The target is a four-helix bundle protein from Bacteroidota, and the sequence used here may be a single domain of it.

Target sequence: MEKIEFIKQFKNRTKKLSVDIILMYNTLKKTEATKVIGYQIIKSATSTAANYRASCISRSKKEFYSKISITVEEADETVFWLEILRDSELASRKIIDPLLKEAEEIVKVVSKARKNTSFD

The site is an almost entirely helical surface, rich in charged side chains with a few nonpolar ones among them. The binder is a nanobody, the lone variable domain of a heavy-chain antibody.

Starting binder sequence: QLQLVESGGGLVQPGGSLRLSCAASGFTFEIYWMAWVRQPHGKGLEYIAQISPFSGATYYSDSVKGRFTISRDNAKNTLYLQMNSLKPEDTAMYYCAKSDSAIPGVVDYKGQGTQVTVSS

Here is the predicted structure of the unmutated complex.
């Protein structure tokens, strides 16, 4: 697969996860618990997408590593909040389980990109 | 030119089996969620199953869980649906679908479909 096509599609995947999480949040009963979790997960998911896009336009390996490191942290936090929703039973597992898998796959991809970055 | 071409439908008796195939072209198959959805005559689209990119994790609607198996062959750009223990209520047009989304039932593009009819 061409690197350019992969990057274009991966930008789209991270953005789509953010949108899917917003749509999932809209289906939840609104309580103080779901409002707090919703704020946190929407923030981390959208930050994942934004920082991945920023990493794609970095001018140096150090800048890329910095941006992709933030992306990894925010993606992992998104995984955490999805696990919280699953384990608290505040969201349907039919919706949460595929979203959690997508977030975990995103963590794997961006973690590999960070690991493969060399500082020469 | 994105194409999804379903095949393998037909007439089968209750309790029987069918294997559906979907040949995909015009996009990078391995990086998308793929799904099967169906449309019983006179009704809306029904989510059946989805399979994640890369890892191949599978998810099913309650109506087919335990009877149907979704799989993919990324080397052949082909999606499959093994349908066992078929019931008259499984009668529908079956569509192969491509999606950017992990949310069940969200479809970006679907093929023309293949008819499955379960009748005595």
């Amino acid at each position: 697969m061409e690197k350019i096509e992969f990057i274009k599609q991966f930008k789209n995947r991270t953005k789509k996860l953010s949108v899917d999480i917003i749509l999932m949040y809209n289906t939840l009963k609104k309580t103080e618990a779901t409002k707090v979790i919703g704020y946190q997960i929407i923030k981390s998911a959208t930050s994942t997408a934004a920082n991945y896009r920023a990493s794609c336009i970095s001018r140096s390996k150090k800048e890329f590593y910095s941006k992709i490191s933030i992306t990894v942290e925010e993606a992992d936090e998104t995984v955490f909040w999805l696990e919280i929703l699953r384990d608290s039973e505040l969201a349907s597992r039919k919706i949460i389980d595929p979203l959690l898998k997508e977030a975990e796959e995103i963590v794997k991809v961006v973690s590999k990109a960070r690991k493969n970055t060399s500082f020469d | 030119q994105l194409q999804l071409v379903e095949s393998g439908g037909g007439l089968v008796q209750p309790g029987g089996s069918l294997r559906l195939s979907c040949a995909a072209s015009g996009f990078t198959f391995e990086i998308y969620w793929m799904a099967w959805v169906r449309q019983p005559h006179g009704k809306g689209l029904e989510y059946i199953a989805q399979i994640s990119p890369f890892s191949g994790a599978t998810y099913y609607s309650d109506s087919v869980k335990g009877r149907f198996t979704i799989s993919r062959d990324n080397a052949k750009n082909t999606l499959y649906l093994q349908m066992n223990s078929l019931k008259p209520e499984d009668t529908a047009m079956y569509y192969c679908a491509k999606s950017d989304s992990a949310i069940p039932g969200v479809v970006d593009y679907k093929g023309q479909g293949t008819q499955v009819t379960v009748s005595s």

Numbering runs sequentially along each chain and follows no antibody scheme. Two stretches of the target form the site: one supplies M1, E5, F6, Q9, R13, K16 and D20, and the other K94, I95, D97, P98, L99, K101, E102, E105 and V109. All structures and changes in binding here come from computation, not experiment. Each design mutates the binder's parent sequence, meaning the best one so far, and is judged against it.

We begin with P to K at position 53, where the binder's proline rests against target R13. Relative to the parent sequence, this mutation is predicted to make a far poorer binder. The variant has no reliable pose, so its contacts are unknown. A plausible reading is that a long, positive lysine is unwelcome beside a positive arginine. The parent sequence stands.

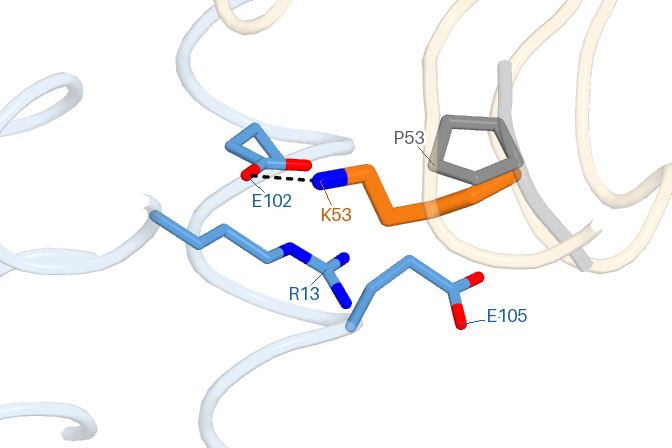
P to K at position 53, with the old side chain in gray, the new one in orange, and target R13, E102 and E105 in blue. In every panel, a dashed line is a polar contact in that particular model; a bond that most other predictions lack is treated as absent in the text.

Now take Y to A at position 59. The tyrosine lies against target D97 and P98. We read the prediction as a large loss for binding. The alanine variant cannot be placed on the target with confidence. Aromatic rings often pack well on proline, and a methyl group probably cannot reach far enough to cover the same surface. The binder keeps Y59.

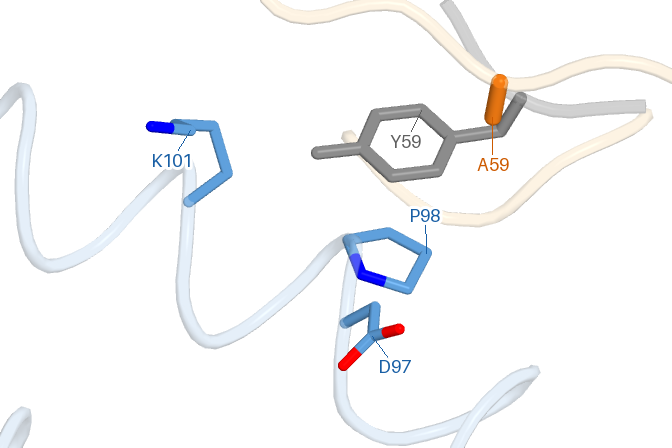
Y to A at position 59, beside target D97, P98 and K101.

The next design pairs D to N at position 100 with S to N at position 101. The aspartate hydrogen-bonds to target N12, the serine to target D20, and both lean on target K16. Predicted affinity falls sharply, and no dependable pose emerges. One mutation removes a negative charge near a lysine, while the other enlarges a small hydrogen-bonding side chain. Either could be responsible, and neither is kept.

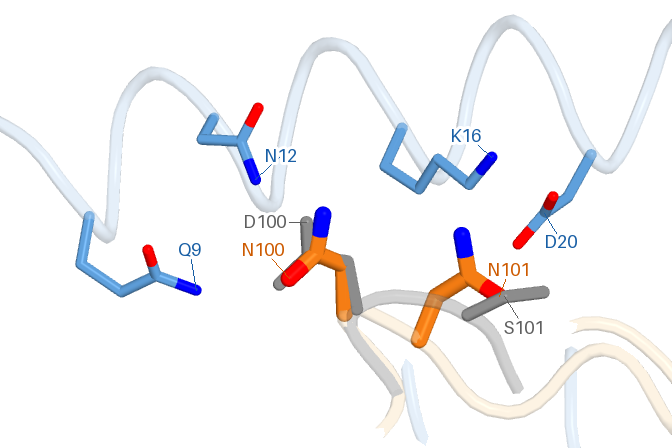
D to N at position 100 and S to N at position 101, laid onto the parent's pose near target Q9, N12, K16 and D20.

Consider F to I at position 54, where the phenylalanine only grazes target R13 and E105. With this mutation in place, binding is expected to increase relative to the parent sequence. The isoleucine packs against E105, and a backbone hydrogen bond now links the two residues. A smaller, branched side chain may let the loop settle closer to the helix than the ring allows. I54 joins the parent sequence.

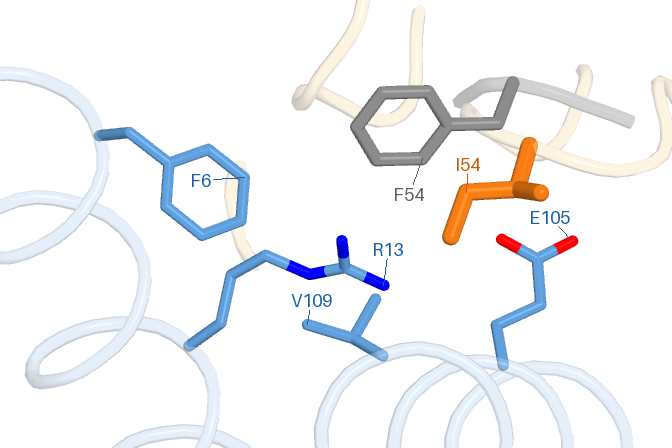
F to I at position 54, among target F6, R13, E105 and V109.

Another design combines I to F at position 31 with S to K at position 52. In the current parent, the isoleucine touches target F6 and Q9, and the serine hydrogen-bonds to target E105. Together the mutations are predicted to leave a much weaker binder, with no trustworthy pose. Lysine might seem a natural partner for glutamate, but it needs room as well as an opposite charge. Both mutations add bulk, so this design alone cannot tell us which is at fault. The pair is dropped.

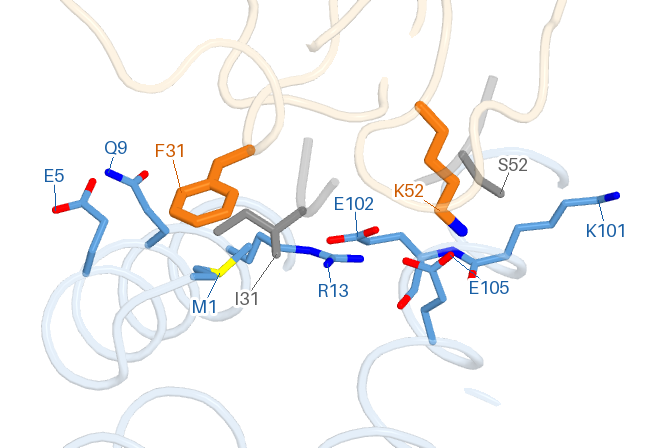
I to F at position 31 and S to K at position 52, with target M1, E5, Q9, R13, K101, E102 and E105.

Next come E to S at position 30 and P to V at position 53. The glutamate has no lasting contact with the target, and the proline now just brushes target R13 and E105. The prediction amounts to a gain for binding. The new serine also lacks a steady partner, whereas the valine packs against R13. Valine may suit the hydrocarbon stem of that arginine, although removing the glutamate's charge could matter too, so the credit belongs to the pair. Both mutations are carried forward.

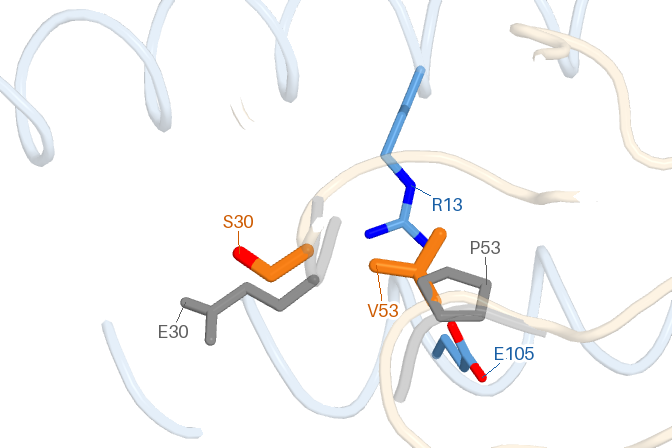
E to S at position 30 and P to V at position 53, with target R13 and E105.

Turn to A to G at position 102. The alanine nestles among target P98, L99 and E102. Here the computed affinity drops steeply, and the variant's placement is uncertain. Glycine takes away just one methyl group, but that group probably fills a small hollow, and its removal also makes the backbone more flexible. The binder retains A102.

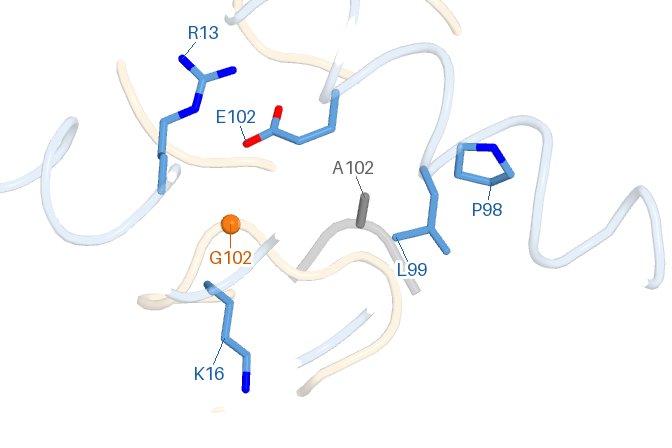
A to G at position 102, overlaid on the parent's pose with target R13, K16, P98, L99 and E102.

One residue along is I to K at position 103, where the isoleucine contacts target D20 and L99. Binding of this variant is expected to fall far below that of the parent sequence. No convincing pose is found, so nothing supports the salt bridge one might imagine with D20. The likely cost is trading nonpolar packing beside a leucine for a charge that prefers water. Isoleucine stays.

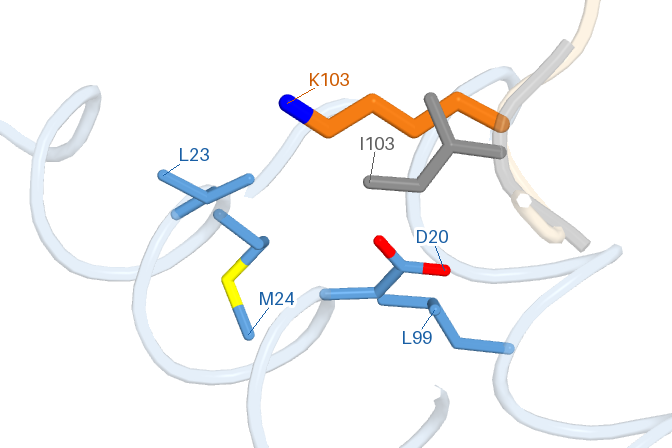
I to K at position 103, near target D20, L23, M24 and L99.

With S to N at position 52, we alter the serine that hydrogen-bonds to target E105. Compared with the parent sequence, the result is predicted to be a far poorer binder, and its contacts cannot be assigned. Asparagine can also donate hydrogen bonds, but it is larger and holds its donor farther from the backbone. Geometry may therefore count as much as polarity here. The serine remains.

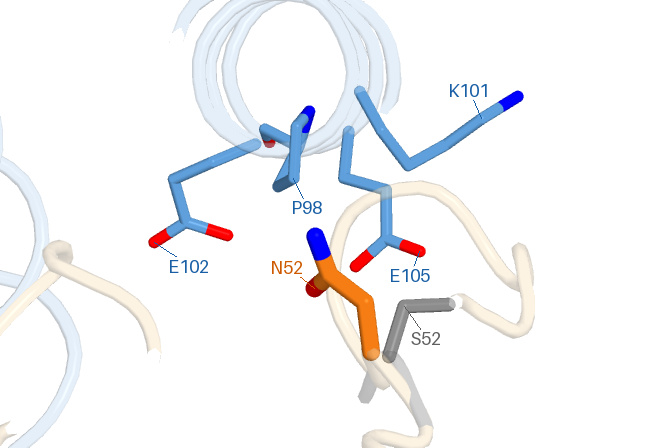
S to N at position 52, set on the parent's pose beside target P98, K101, E102 and E105.

The following design makes Y to N at position 32, whose ring lies against target Q9. By prediction, this is a heavy loss for binding. The asparagine hydrogen-bonds to Q9, while binder T28 gives up its hydrogen bond to target E5 and forms one to Q9 as well. The new polar contacts apparently do not repay the loss of the ring's broad packing surface, perhaps because exposed groups bond just as readily to water. Binder Y32 is retained.

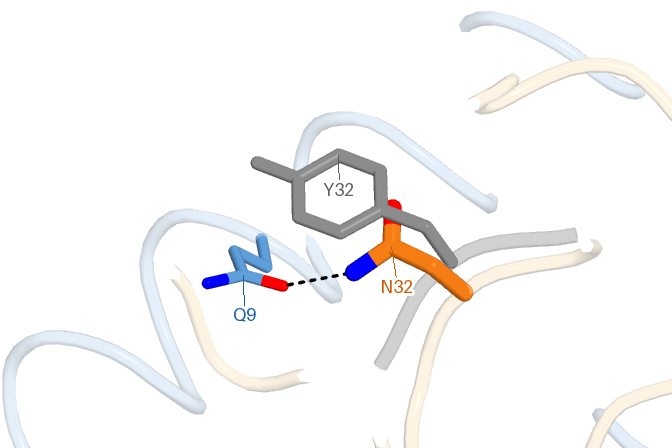
Y to N at position 32, next to target Q9.

Now try V to G at position 53, removing the side chain that packs against target R13. Modelled affinity goes down markedly. The glycine makes only glancing contact with target E105. Elsewhere, binder I31 gains a backbone hydrogen bond to R13 but stops packing against target Q9, binder T28 loses its bond to target E5, and binder S101 no longer rests on target K16. Such scattered changes suggest that the valine helps seat the whole binder, and it stays in the parent sequence.

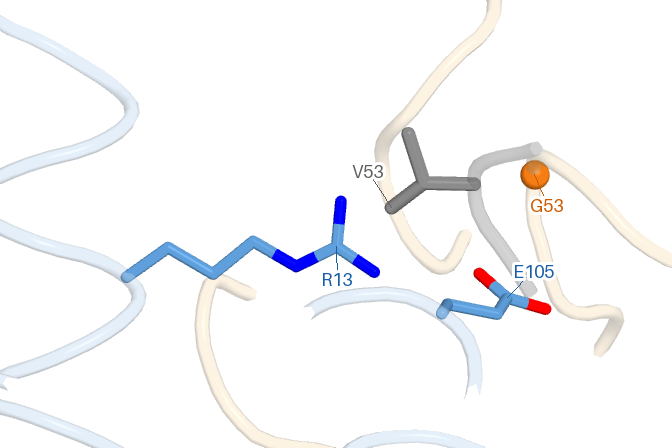
V to G at position 53, with target R13 and E105.

A to I at position 102 enlarges the residue that sits among target P98, L99 and E102. Once isoleucine is there, binding is expected to decrease greatly relative to the parent sequence. The variant yields no reliable pose. Set beside the glycine result, this suggests a tight space that a methyl group fills and a branched chain overcrowds. Alanine is kept.

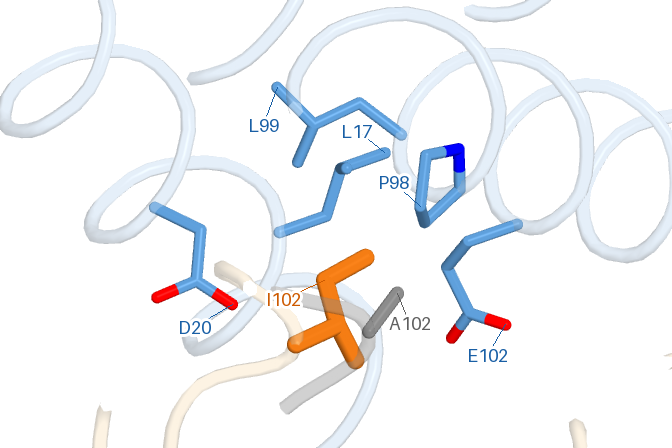
A to I at position 102, among target L17, D20, P98, L99 and E102.

Two neighbours change together in Y to L at position 32 and W to L at position 33. The tyrosine contacts target Q9, while the tryptophan spans target P98, K101 and E102 and hydrogen-bonds to that glutamate. The pair is predicted to give a much poorer binder than the parent sequence, with no well-defined placement. Leucine is hydrophobic, but it offers neither a flat ring nor a side-chain hydrogen-bond donor. Either missing aromatic could explain the loss, and both mutations are set aside.

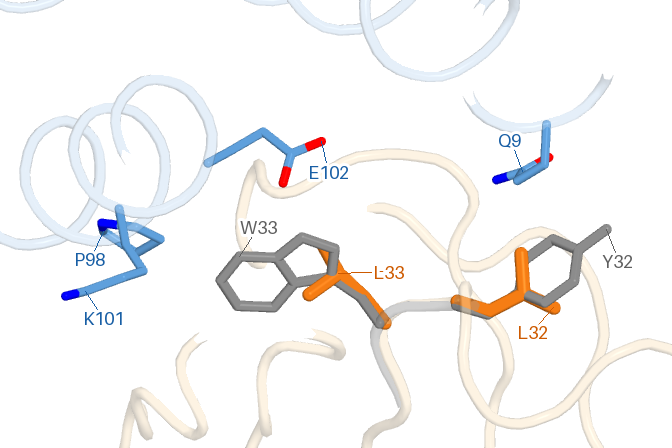
Y to L at position 32 and W to L at position 33, laid onto the parent's pose with target Q9, P98, K101 and E102.

Now consider I to F at position 31 by itself. In this parent the isoleucine touches target E5 and Q9. We read this prediction as a gain for binding. The phenylalanine reaches across target M1, E5, F6 and Q9 and has a backbone hydrogen bond to Q9. Binder K65 also comes near target K94, a meeting of like charges that the ring's wider packing presumably outweighs. F31 enters the parent sequence. In hindsight, lysine at position 52 is the likelier culprit in the earlier pairing, though the parent has changed in between.

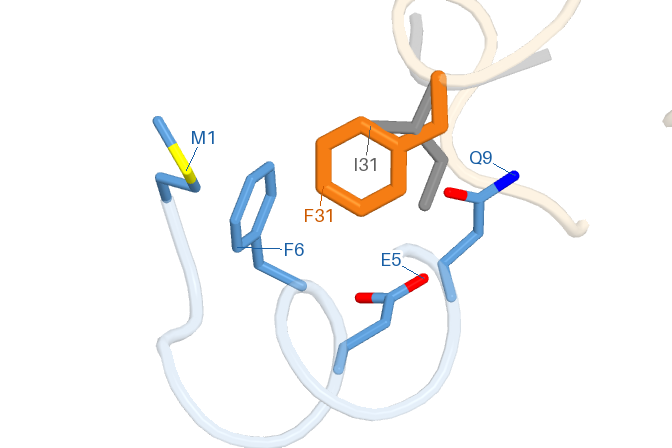
I to F at position 31, beside target M1, E5, F6 and Q9.

The next mutation is I to H at position 103, replacing the side chain that rests on target D20 and L99. Predicted affinity is sharply lower, and the pose is too uncertain to interpret. Histidine is flat and fairly polar, so it probably cannot reproduce the fit of a branched hydrocarbon against the leucine. The parent sequence is unchanged.

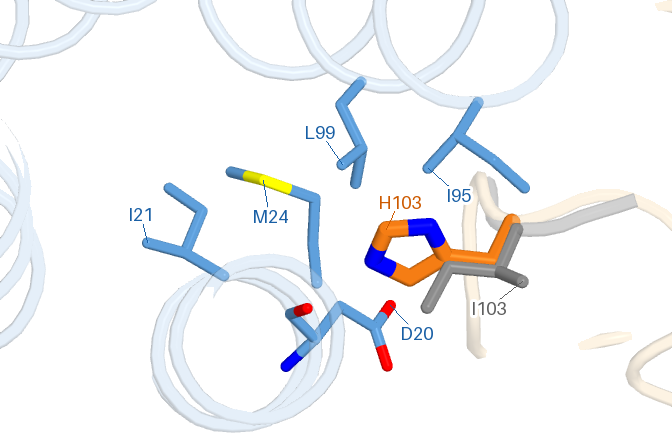
I to H at position 103, overlaid on the parent's pose near target D20, I21, M24, I95 and L99.

I to K at position 103 then returns, this time in the parent carrying F31, where the isoleucine still meets target D20 and L99. Binding is expected to decrease steeply, again without a dependable pose. Better packing at a distant part of the interface does not seem to compensate for a charge at this spot. The binder keeps I103.

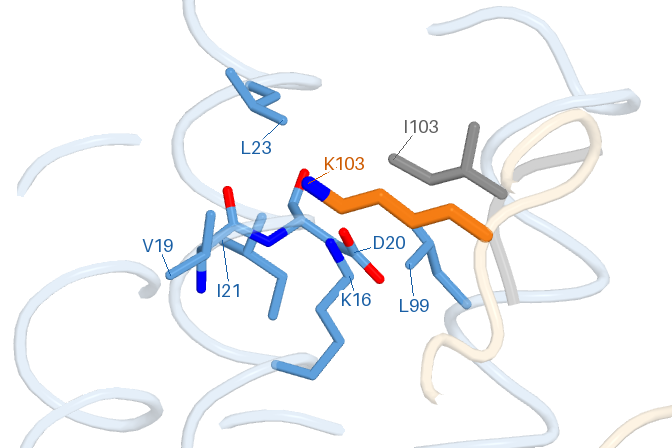
I to K at position 103, set on the parent's pose with target K16, V19, D20, I21, L23 and L99.

S to G at position 52 removes the side chain that hydrogen-bonds to target E105. Against the parent sequence, it is predicted to leave a far weaker binder, which cannot be positioned with confidence. Crowding cannot explain a glycine result, so the missing hydroxyl or a looser backbone is the likelier cause. Taken with the asparagine design, this suggests a need for a side chain that is both small and able to hydrogen-bond. Serine stays.

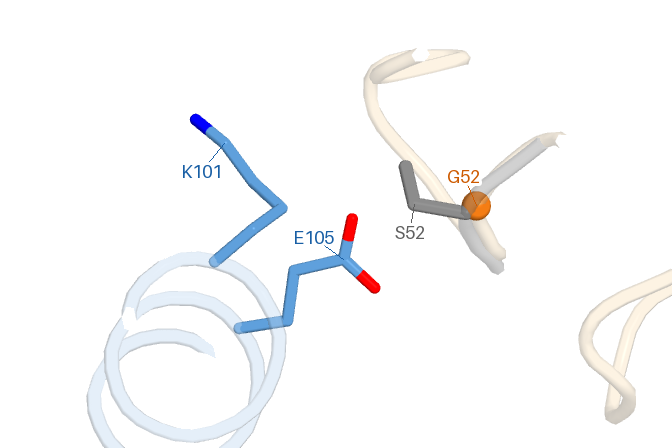
S to G at position 52, laid onto the parent's pose beside target K101 and E105.

Another design joins F to R at position 31 with S to K at position 101. The phenylalanine covers target M1, E5, F6 and Q9, and the serine touches target K16 while hydrogen-bonding to target D20. The computed outcome is a large loss for binding, and no credible pose results. Each new positive charge has an acidic residue nearby, yet arginine gives up the aromatic ring, and lysine may crowd or repel K16. We cannot separate these effects, and neither mutation is adopted.

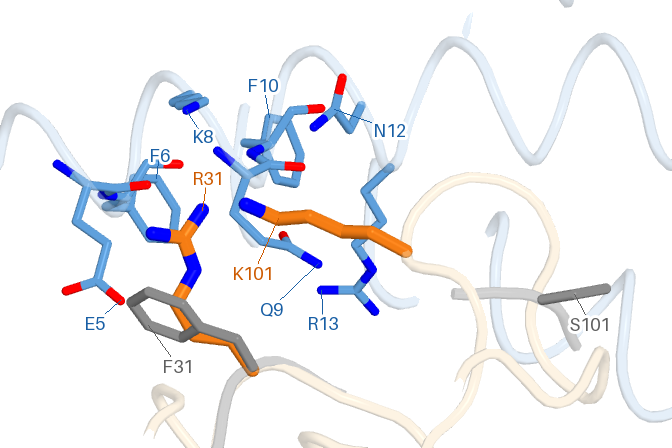
F to R at position 31 and S to K at position 101, overlaid on the parent's pose with target E5, F6, K8, Q9, F10, N12 and R13.

Take V to Q at position 53, where the valine lies against target R13 and has a backbone hydrogen bond to target E105. Predicted affinity moves far down. The glutamine hydrogen-bonds to R13, and binder D100 gains a salt bridge with target K16. However, binder W33 loses its packing against target K101 and E102, and binder S52 loses its bond to E105. The longer polar side chain seems to win its contact by disturbing more valuable ones, so valine remains.

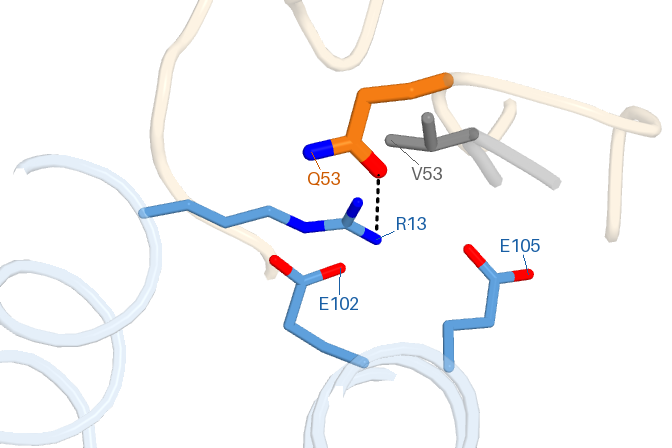
V to Q at position 53, near target R13, E102 and E105.

The best design overall carries E to S at position 30, I to F at position 31, P to V at position 53 and F to I at position 54. It is predicted to bind far better than the starting sequence, and its interface is modelled with confidence.

Best binder sequence: QLQLVESGGGLVQPGGSLRLSCAASGFTFSFYWMAWVRQPHGKGLEYIAQISVISGATYYSDSVKGRFTISRDNAKNTLYLQMNSLKPEDTAMYYCAKSDSAIPGVVDYKGQGTQVTVSS

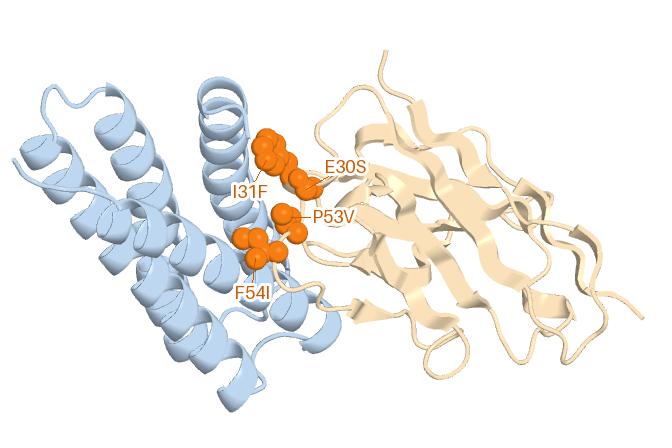
The whole final complex, with the target in pale blue, the binder in pale orange, and side chains that differ from the start as orange spheres.

What, then, does this target want? Although its surface is highly charged, the predictions favor mostly uncharged side chains of the appropriate shape. Aromatic rings suit the broad patches: binder F31 over target M1, E5, F6 and Q9, binder Y32 on target Q9, and binder Y59 on target D97 and P98. Binder W33 covers target P98, K101 and E102, though no design tests it alone. Compact nonpolar residues suit the closer fits, with binder V53 against target R13, binder I54 against target E105, and binder A102 and I103 beside target L99. At position 102, alanine is favored over both a smaller and a larger residue.

For the target's acidic E105 and D20, the predictions favor short hydrogen-bond donors, binder S52 and S101, with binder D100 alongside target K16. The evidence for positions 100 and 101 comes only from paired mutations. The predictions disfavor placing lysine or arginine in the interface merely because an acid is nearby, stripping contact residues down to glycine, and exchanging well-packed side chains for polar ones, even when a new hydrogen bond appears.